# Fitting a helical minibinder to a DUF222 domain-containing protein

A surface rich in arginine and exposed backbone poses a chemical problem: its polar groups are well served by water, and a binder must compensate for the water it displaces. The site considered here, on a DUF222 domain-containing protein from Pseudonocardiaceae, spreads such groups and several nonpolar side chains across strands, loops and helices.

Target sequence: MEVTESELARVPAGNVRGLRAEFGTIWAAAELRMATAAANGLTDWYSGGVVATCRWLADAAVTDQTGRRRLPRSPATGQVVRAYEELIEAEYLAAENLHLARPDLIEHRPGWCEGVRATLRWAWRCNGPAPYAEPHAASSLPGQ

Starting binder, 88 residues: GDEEIIKKGKAIMAVINKEMDKLEDLYLALYKRYMAINKAANKGPTEEKQDALNELWSAMFKAESAIMFLDKQYGKIKKAVKEAEARL

In silico complex, binder last:
């Protein structure tokens, strides 16, 4: 999916606690990384977690290969509901424990939980580095 | 040849499309059950309710994974059909 200025303008103001342009930069980077991995026959689950979270926060529907419009689902609890402040906080709390609650995600989607958690910590709580932050950040490791 | 690739590719795409419709319906049905039990568990938690929630979440995860896999396969076949059509 392409992250355009029009898409960024539609992001609900209350869903992201930092600069909109910085959110867009990270979202676009995650989309590109996910697409690049897929083009090489790989799955980048960390970027998949970042993308899923960004799309949900942005209320961004995507068109799949069949032409179906897919509404974003909340990344930790799978809710088919538009993101809003109380739900984002609940999702953040669920994401902090997702690796414990769902060990099958650790096994089948390595990096997903980390990507979801990193995105919510950064975009919502402003208490962690952005995904793909500087070389001194351990963005590919479990969060501390 | 290219005409055979187009004919077979379109047939497979139609089958995948139907299977994805079924999986979307299944996911939404599981989601509705999950939300109903989750609401009841918030009021009166039991081990049986928690077990049901875990099973429903696992089924939803499997359905979602199958949808993602089929979408990827559909895209590959669509590309092959488009390339074959361009060669005619």
């Amino acid at each position: 999916m392409e992250v355009t200025e029009s898409e960024l303008a539609r992001v609900p103001a209350g869903n992201v606690r930092g600069l909109r342009a910085e959110f867009g930069t990270i979202w676009a980077a995650a989309e590109l990384r996910m697409a690049t991995a897929a083009a090489n026959g790989l799955t980048d689950w960390y970027s998949g977690g970042v993308v899923a979270t960004c799309r949900w926060l942005a209320d961004a529907a995507v068109t799949d290969q069949t032409g179906r419009r897919r509404l974003p689902r909340s990344p930790a609890t799978g809710q088919v509901v538009r993101a809003y402040e109380e739900l984002i906080e609940a999702e953040y709390l669920a994401a902090e424990n997702l690796h414990l609650a769902r060990p099958d995600l650790i096994e089948h989607r390595p990096g997903w939980c980390e990507g979801v958690r990193a995105t919510l910590r950064w975009a919502w709580r402003c208490n962690g580095p952005a995904p793909y932050a500087e070389p001194h950040a351990a963005s590919s490791l479990p969060g501390q | 040849g290219d005409e055979e690739i187009i004919k077979k590719g379109k047939a497979i795409m139609a089958v995948i499309n139907k299977e994805m419709d079924k999986l979307e319906d299944l996911y939404l049905a599981l989601y509705k059950r999950y939300m109903a039990i989750n609401k009841a568990a918030n009021k009166g938690p039991t081990e049986e309710k928690q077990d049901a929630l875990n099973e429903l979440w696992s089924a939803m995860f499997k359905a979602e994974s199958a949808i993602m896999f089929l979408d990827k396969q559909y895209g590959k076949i669509k590309k092959a059909v488009k390339e074959a059509e361009a060669r005619l």

All structures and binding effects are computed predictions, with no experimental measurements behind them. Each step alters the parent sequence, meaning the best design so far. Residues belong to the binder unless identified as the target's.

## Step 1: p.Glu64Tyr/p.Gly75Thr

In the p.Glu64Tyr/p.Gly75Thr variant, the binder's predicted hold on the target is far weaker. In helix 2 of the parent, Glu64 forms a salt bridge with target Arg109, and Gly75 grazes target Gln65. The variant cannot be placed reliably. Losing the acid is a plausible cause, but the added bulk at either position could also matter. The parent stays.

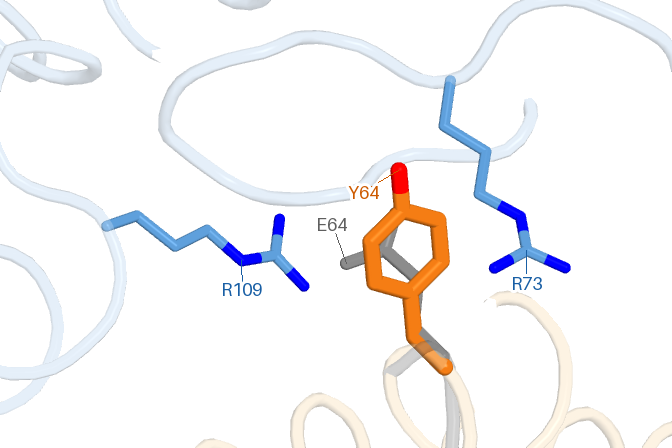
Close-up of p.Glu64Tyr, overlaid on the parent's pose near target Arg73 and Arg109, with the old side chain gray, the new one orange and target residues blue. These views use one predicted model apiece and draw its polar contacts as dashes; the text counts only contacts that most of the models share.

## Step 2: p.Glu24Asp

Computationally, the binder carrying p.Glu24Asp binds far more favorably than the parent sequence. Glu24, in helix 1, pairs with target Arg70 and Arg73. Aspartate, one methylene shorter, pairs with target Arg68 and Arg70, while Met20 gains packing against target Arg68. The shorter reach apparently suits these two strand arginines. The change is carried forward.

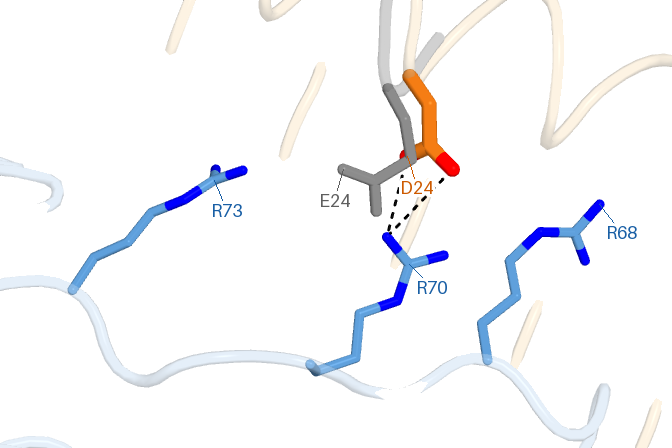
The p.Glu24Asp change beside target Arg68, Arg70 and Arg73.

## Step 3: p.Lys49Leu

Predicted affinity following p.Lys49Leu turns out essentially unchanged. Neither side chain at this helix 2 position makes a consistent target contact, which probably explains why the charge matters little. Lys49 stays.

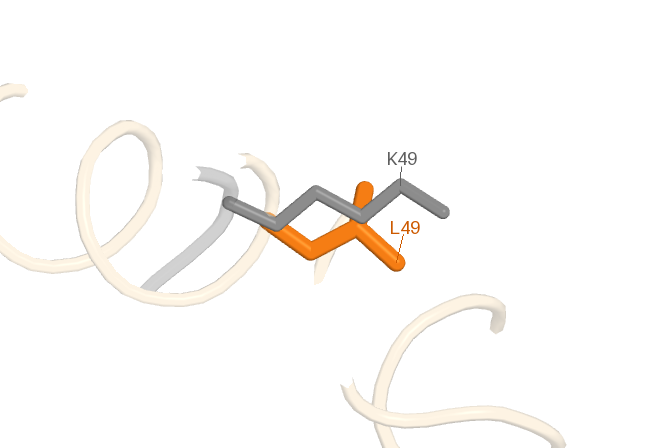
The p.Lys49Leu change, with no target residue close enough to draw.

## Step 4: p.Asp71Leu/p.Lys78Ile

With p.Asp71Leu/p.Lys78Ile, binding is expected to be severely compromised. Leucine removes a like-charge encounter between Asp71 and target Asp64. However, both original helix 2 side chains hydrogen-bond to the backbone of target Gln65, which hydrocarbon side chains cannot do. Leu71 bonds to that glutamine only through its own backbone, and Ile78 scarcely reaches it. Met20 and Tyr31 also lose some packing. These losses seem to outweigh any relief of repulsion, and neither change is kept.

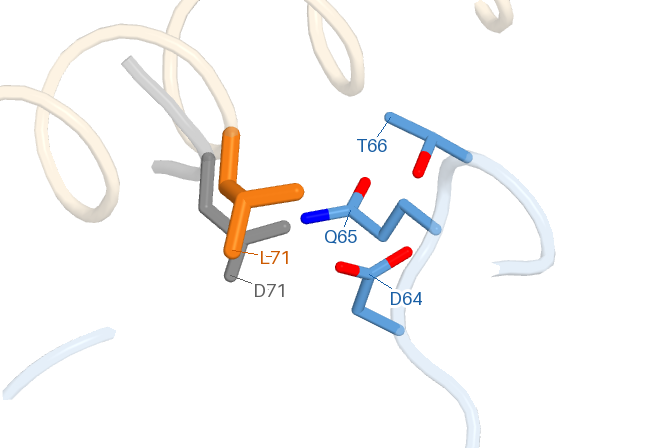
The p.Asp71Leu change beside target Asp64, Gln65 and Thr66.

## Step 5: p.Met20Ile/p.Met35Gln

The pair p.Met20Ile/p.Met35Gln strengthens predicted binding. In helix 1, Met20 rests against target Thr66 and Arg68, whereas Ile20 retains only the arginine. Position 35 has no persistent contact before or after. Asp24 loses its bridge to target Arg68, and Lys78 a hydrogen bond to target Gln65, so the contacts do not explain the gain. Both changes enter the parent sequence.

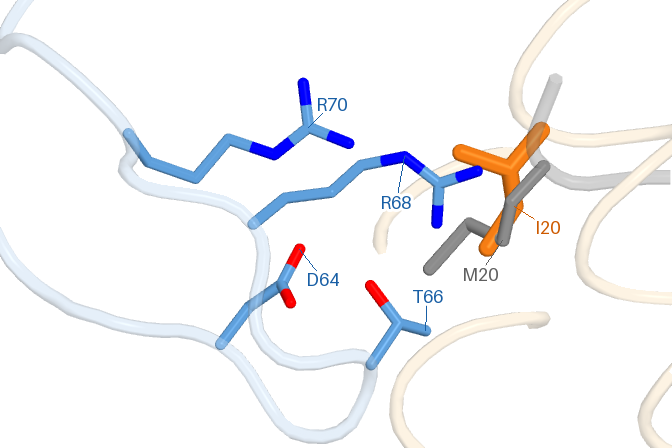
The p.Met20Ile change beside target Asp64, Thr66, Arg68 and Arg70.

## Step 6: p.Tyr31Phe/p.Phe61Ser

In the p.Tyr31Phe/p.Phe61Ser variant, the modelled hold is far weaker. Tyr31, in helix 1, lies against target Gln79 and Val80 and hydrogen-bonds to the latter's backbone. Phenylalanine lacks the hydroxyl and only brushes target Gly78. In helix 2, Phe61 covers target Asp104, Leu105, His108 and Arg109, while the small serine hardly reaches that arginine. Either loss could be responsible, and both changes are dropped.

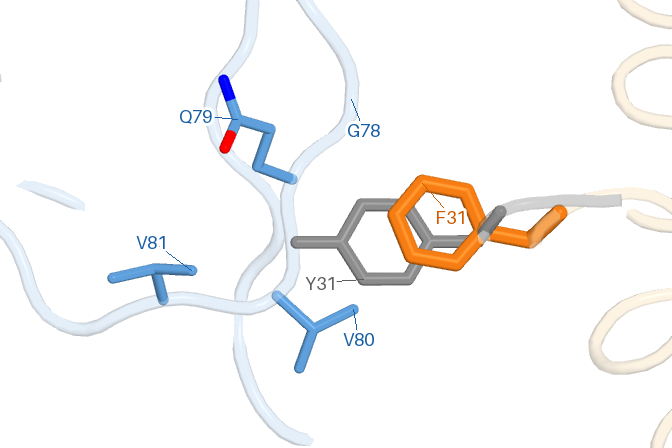
The p.Tyr31Phe change beside target Gly78 through Val81.

## Step 7: p.Tyr31His/p.Met68Phe

Computationally, the binder carrying p.Tyr31His/p.Met68Phe binds much less favorably than its parent. No dependable binding geometry emerges. Histidine may fail to reproduce tyrosine's bond to the target Val80 backbone, or a rigid ring may fit poorly where flexible Met68, in helix 2, meets target Trp45. The parent stays.

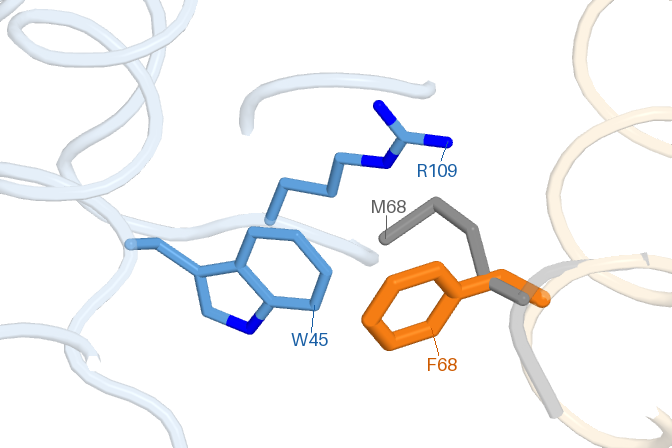
The p.Met68Phe change, overlaid on the parent's pose near target Trp45 and Arg109.

## Step 8: p.Ile67Lys/p.Tyr74Arg

Predicted affinity following p.Ile67Lys/p.Tyr74Arg turns out far lower. In the parent's helix 2, Ile67 skims target Arg70, and Tyr74 lies against target Gln65 and Thr66. The variant's placement is uncertain, so repulsion from target arginines and lost aromatic packing are only possible explanations. Neither change is kept.

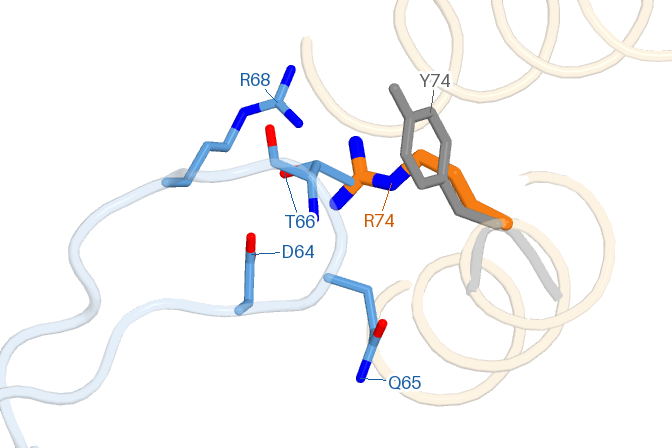
The p.Tyr74Arg change, overlaid on the parent's pose near target Asp64, Gln65, Thr66 and Arg68.

## Step 9: p.Met60Lys

With p.Met60Lys, binding is expected to be badly compromised. Met60, in helix 2, makes only glancing contact with target Gly78, and the variant yields no reliable complex. In this parent, the new charge may lack partners to repay its loss of water. Met60 stays.

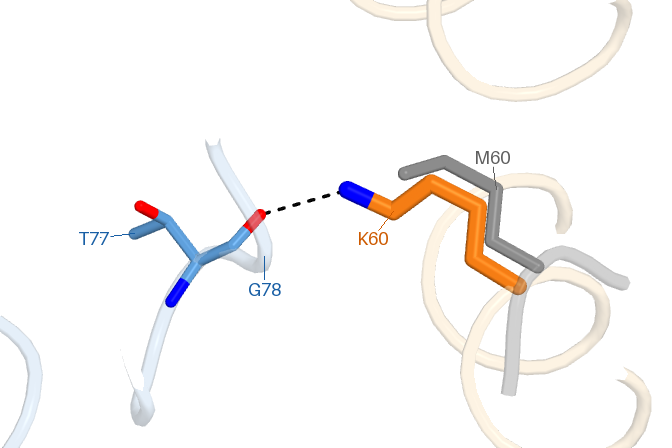
The p.Met60Lys change beside target Thr77 and Gly78.

## Step 10: p.Tyr31Asp/p.Met60Lys

The pair p.Tyr31Asp/p.Met60Lys strengthens predicted binding. Lys60 now hydrogen-bonds to the backbone of target Thr77 and Gly78 and nestles against the glycine. Asp31 preserves tyrosine's contact with target Gln79 and its bond to the target Val80 backbone, while Tyr27 and Leu28 take over packing against that valine. Asp24 regains its bridge to target Arg68.

Since the same lysine fares poorly alongside Tyr31, its effect depends on position 31. Aspartate may supply room, a countercharge or both, although it is untested alone. Both changes are carried forward.

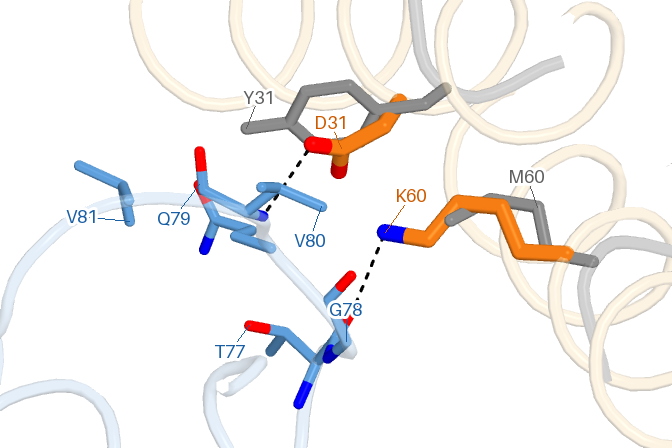
The p.Tyr31Asp/p.Met60Lys changes beside target Thr77 through Val81.

## Step 11: p.Lys60His

In the p.Lys60His variant, the computed hold is far weaker. Lysine's hydrogen bonds to the backbone of target Thr77 and Gly78 give way to marginal contact. Histidine, shorter and mostly neutral, probably cannot deliver an equivalent donor to the loop. Asp24 also loses its bridge to target Arg68, and Phe61 its contact with target Asp104. Lys60 stays.

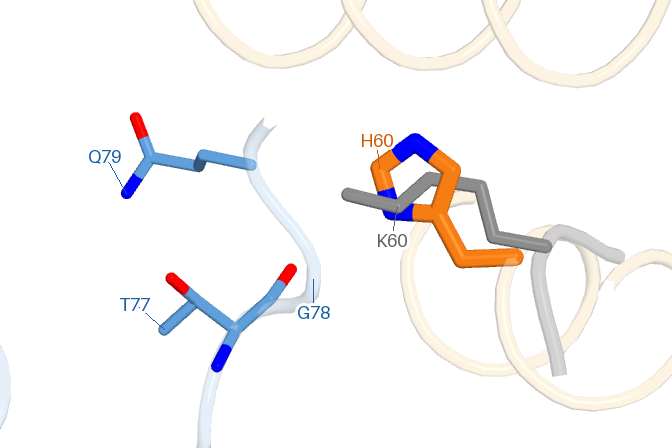
The p.Lys60His change beside target Thr77, Gly78 and Gln79.

## Step 12: p.Gly75Gln

Computationally, the binder carrying p.Gly75Gln binds less favorably than its parent. Glycine grazes target Gln65, but glutamine finds no lasting partner. Helix 1 gains contacts with target Thr66 and Arg70, while Asn17 and Ile20 release target Arg68. This suggests that the larger side chain in helix 2 shifts how the binder sits. Gly75 stays.

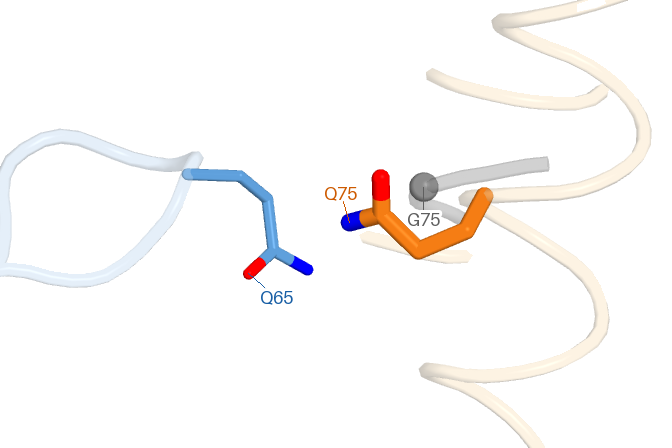
The p.Gly75Gln change beside target Gln65.

## Step 13: p.Glu64Asp

Predicted affinity following p.Glu64Asp turns out about the same. Both acids bridge target Arg73 and Arg109, so length appears less important here than at position 24. The parent sequence keeps Glu64.

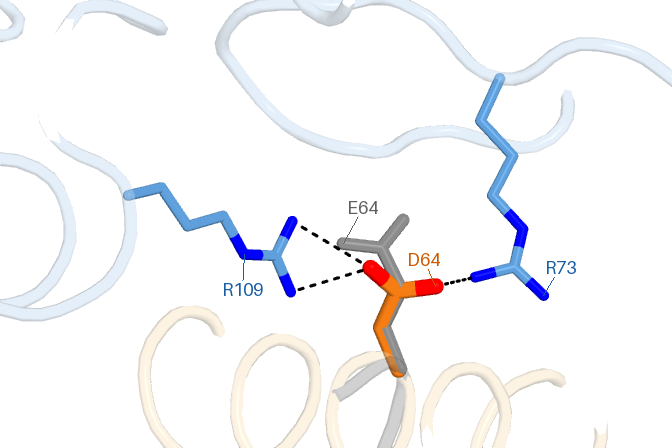
The p.Glu64Asp change beside target Arg73 and Arg109.

## Step 14: p.Asp24Trp/p.Tyr27Met

With p.Asp24Trp/p.Tyr27Met, binding is expected to suffer. Tryptophan replaces salt bridges to target Arg68 and Arg70 with packing against the latter. One helical turn away, Met27 still meets target Arg73 but lacks tyrosine's contact with target Val80 and its bond to the target Gly78 backbone. New contacts, including a bridge from Asp21 to target Arg70, seem insufficient compensation. The parent stays.

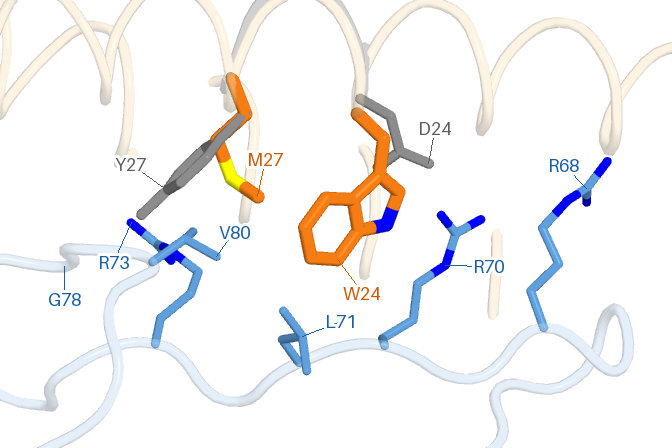
The p.Asp24Trp/p.Tyr27Met changes beside target Arg68, Arg70, Arg73, Gly78 and Val80.

## Step 15: p.Asn17Asp/p.Lys78Met

The pair p.Asn17Asp/p.Lys78Met leaves predicted binding roughly as it is. In helix 1, aspartate turns a hydrogen bond with target Arg68 into a salt bridge. Meanwhile, Met78 gives up lysine's bond to the target Gln65 backbone, and Leu28 loses contact with target Val80. Gain and loss may cancel, or both may be small. Neither change is kept.

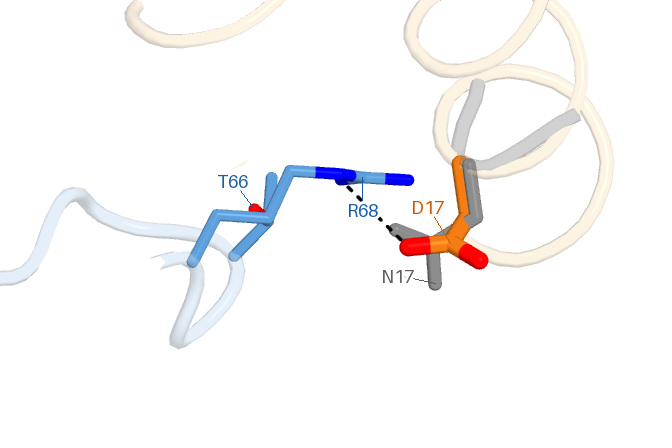
The p.Asn17Asp change beside target Thr66 and Arg68.

## Step 16: p.Met68Tyr/p.Lys78Gln

In the p.Met68Tyr/p.Lys78Gln variant, the predicted hold is far weaker. The binder docks differently: whereas Met68 rests on target Trp45, Tyr68 hydrogen-bonds to target Glu7 and lies against target Trp27. Gln78 loses lysine's bond to target Gln65. As in step 7, a ring may be unsuitable at position 68, but neither step isolates it. The parent stays.

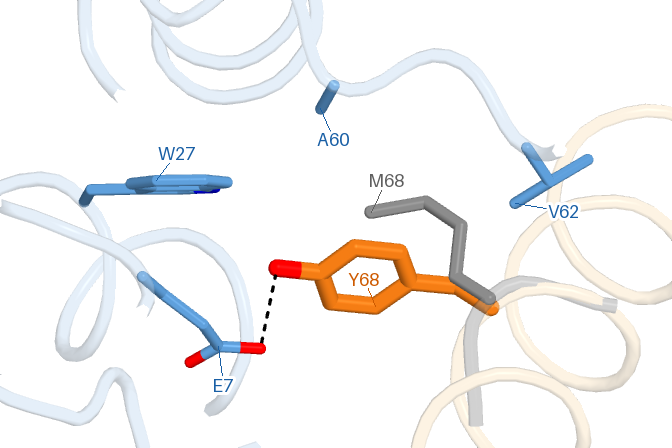
The p.Met68Tyr change, with the parent overlaid on the variant's pose, near target Glu7, Trp27, Ala60 and Val62.

## The combined changes: p.Met20Ile/p.Glu24Asp/p.Tyr31Asp/p.Met35Gln/p.Met60Lys

The best design overall comes from step 10. Its interface is modelled with confidence, and its predicted binding is far better than that of the starting binder.

Final sequence: GDEEIIKKGKAIMAVINKEIDKLDDLYLALDKRYQAINKAANKGPTEEKQDALNELWSAKFKAESAIMFLDKQYGKIKKAVKEAEARL

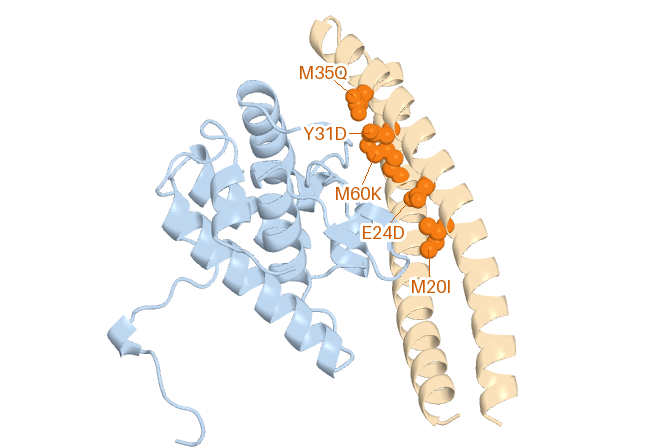
The whole final complex, with the target pale blue, the binder pale orange and side chains that differ from the start as orange spheres.

The predictions favor acids facing the target's arginines: Asp21 and the short Asp24 toward target Arg68, with Asp24 also reaching target Arg70, and either acid at position 64 for target Arg73 and Arg109. Along the target loop from Thr77 to Val80, they favor side chains that hydrogen-bond to backbone, namely Tyr27 and the combination of Asp31 with Lys60. Trp57, Phe61 and Met68 supply broad nonpolar surfaces against the target's helices. Ile20 packs against target Arg68, while Asp71, Tyr74 and Lys78 gather around target Gln65.

The predictions disfavor histidine at position 60, Lys60 alongside Tyr31, and glutamine in place of Gly75. Paired changes suggest, less certainly, avoiding aromatic rings at positions 24, 64 and 68, a small side chain at 61, positive charges at 67 and 74, and hydrocarbon side chains at both 71 and 78.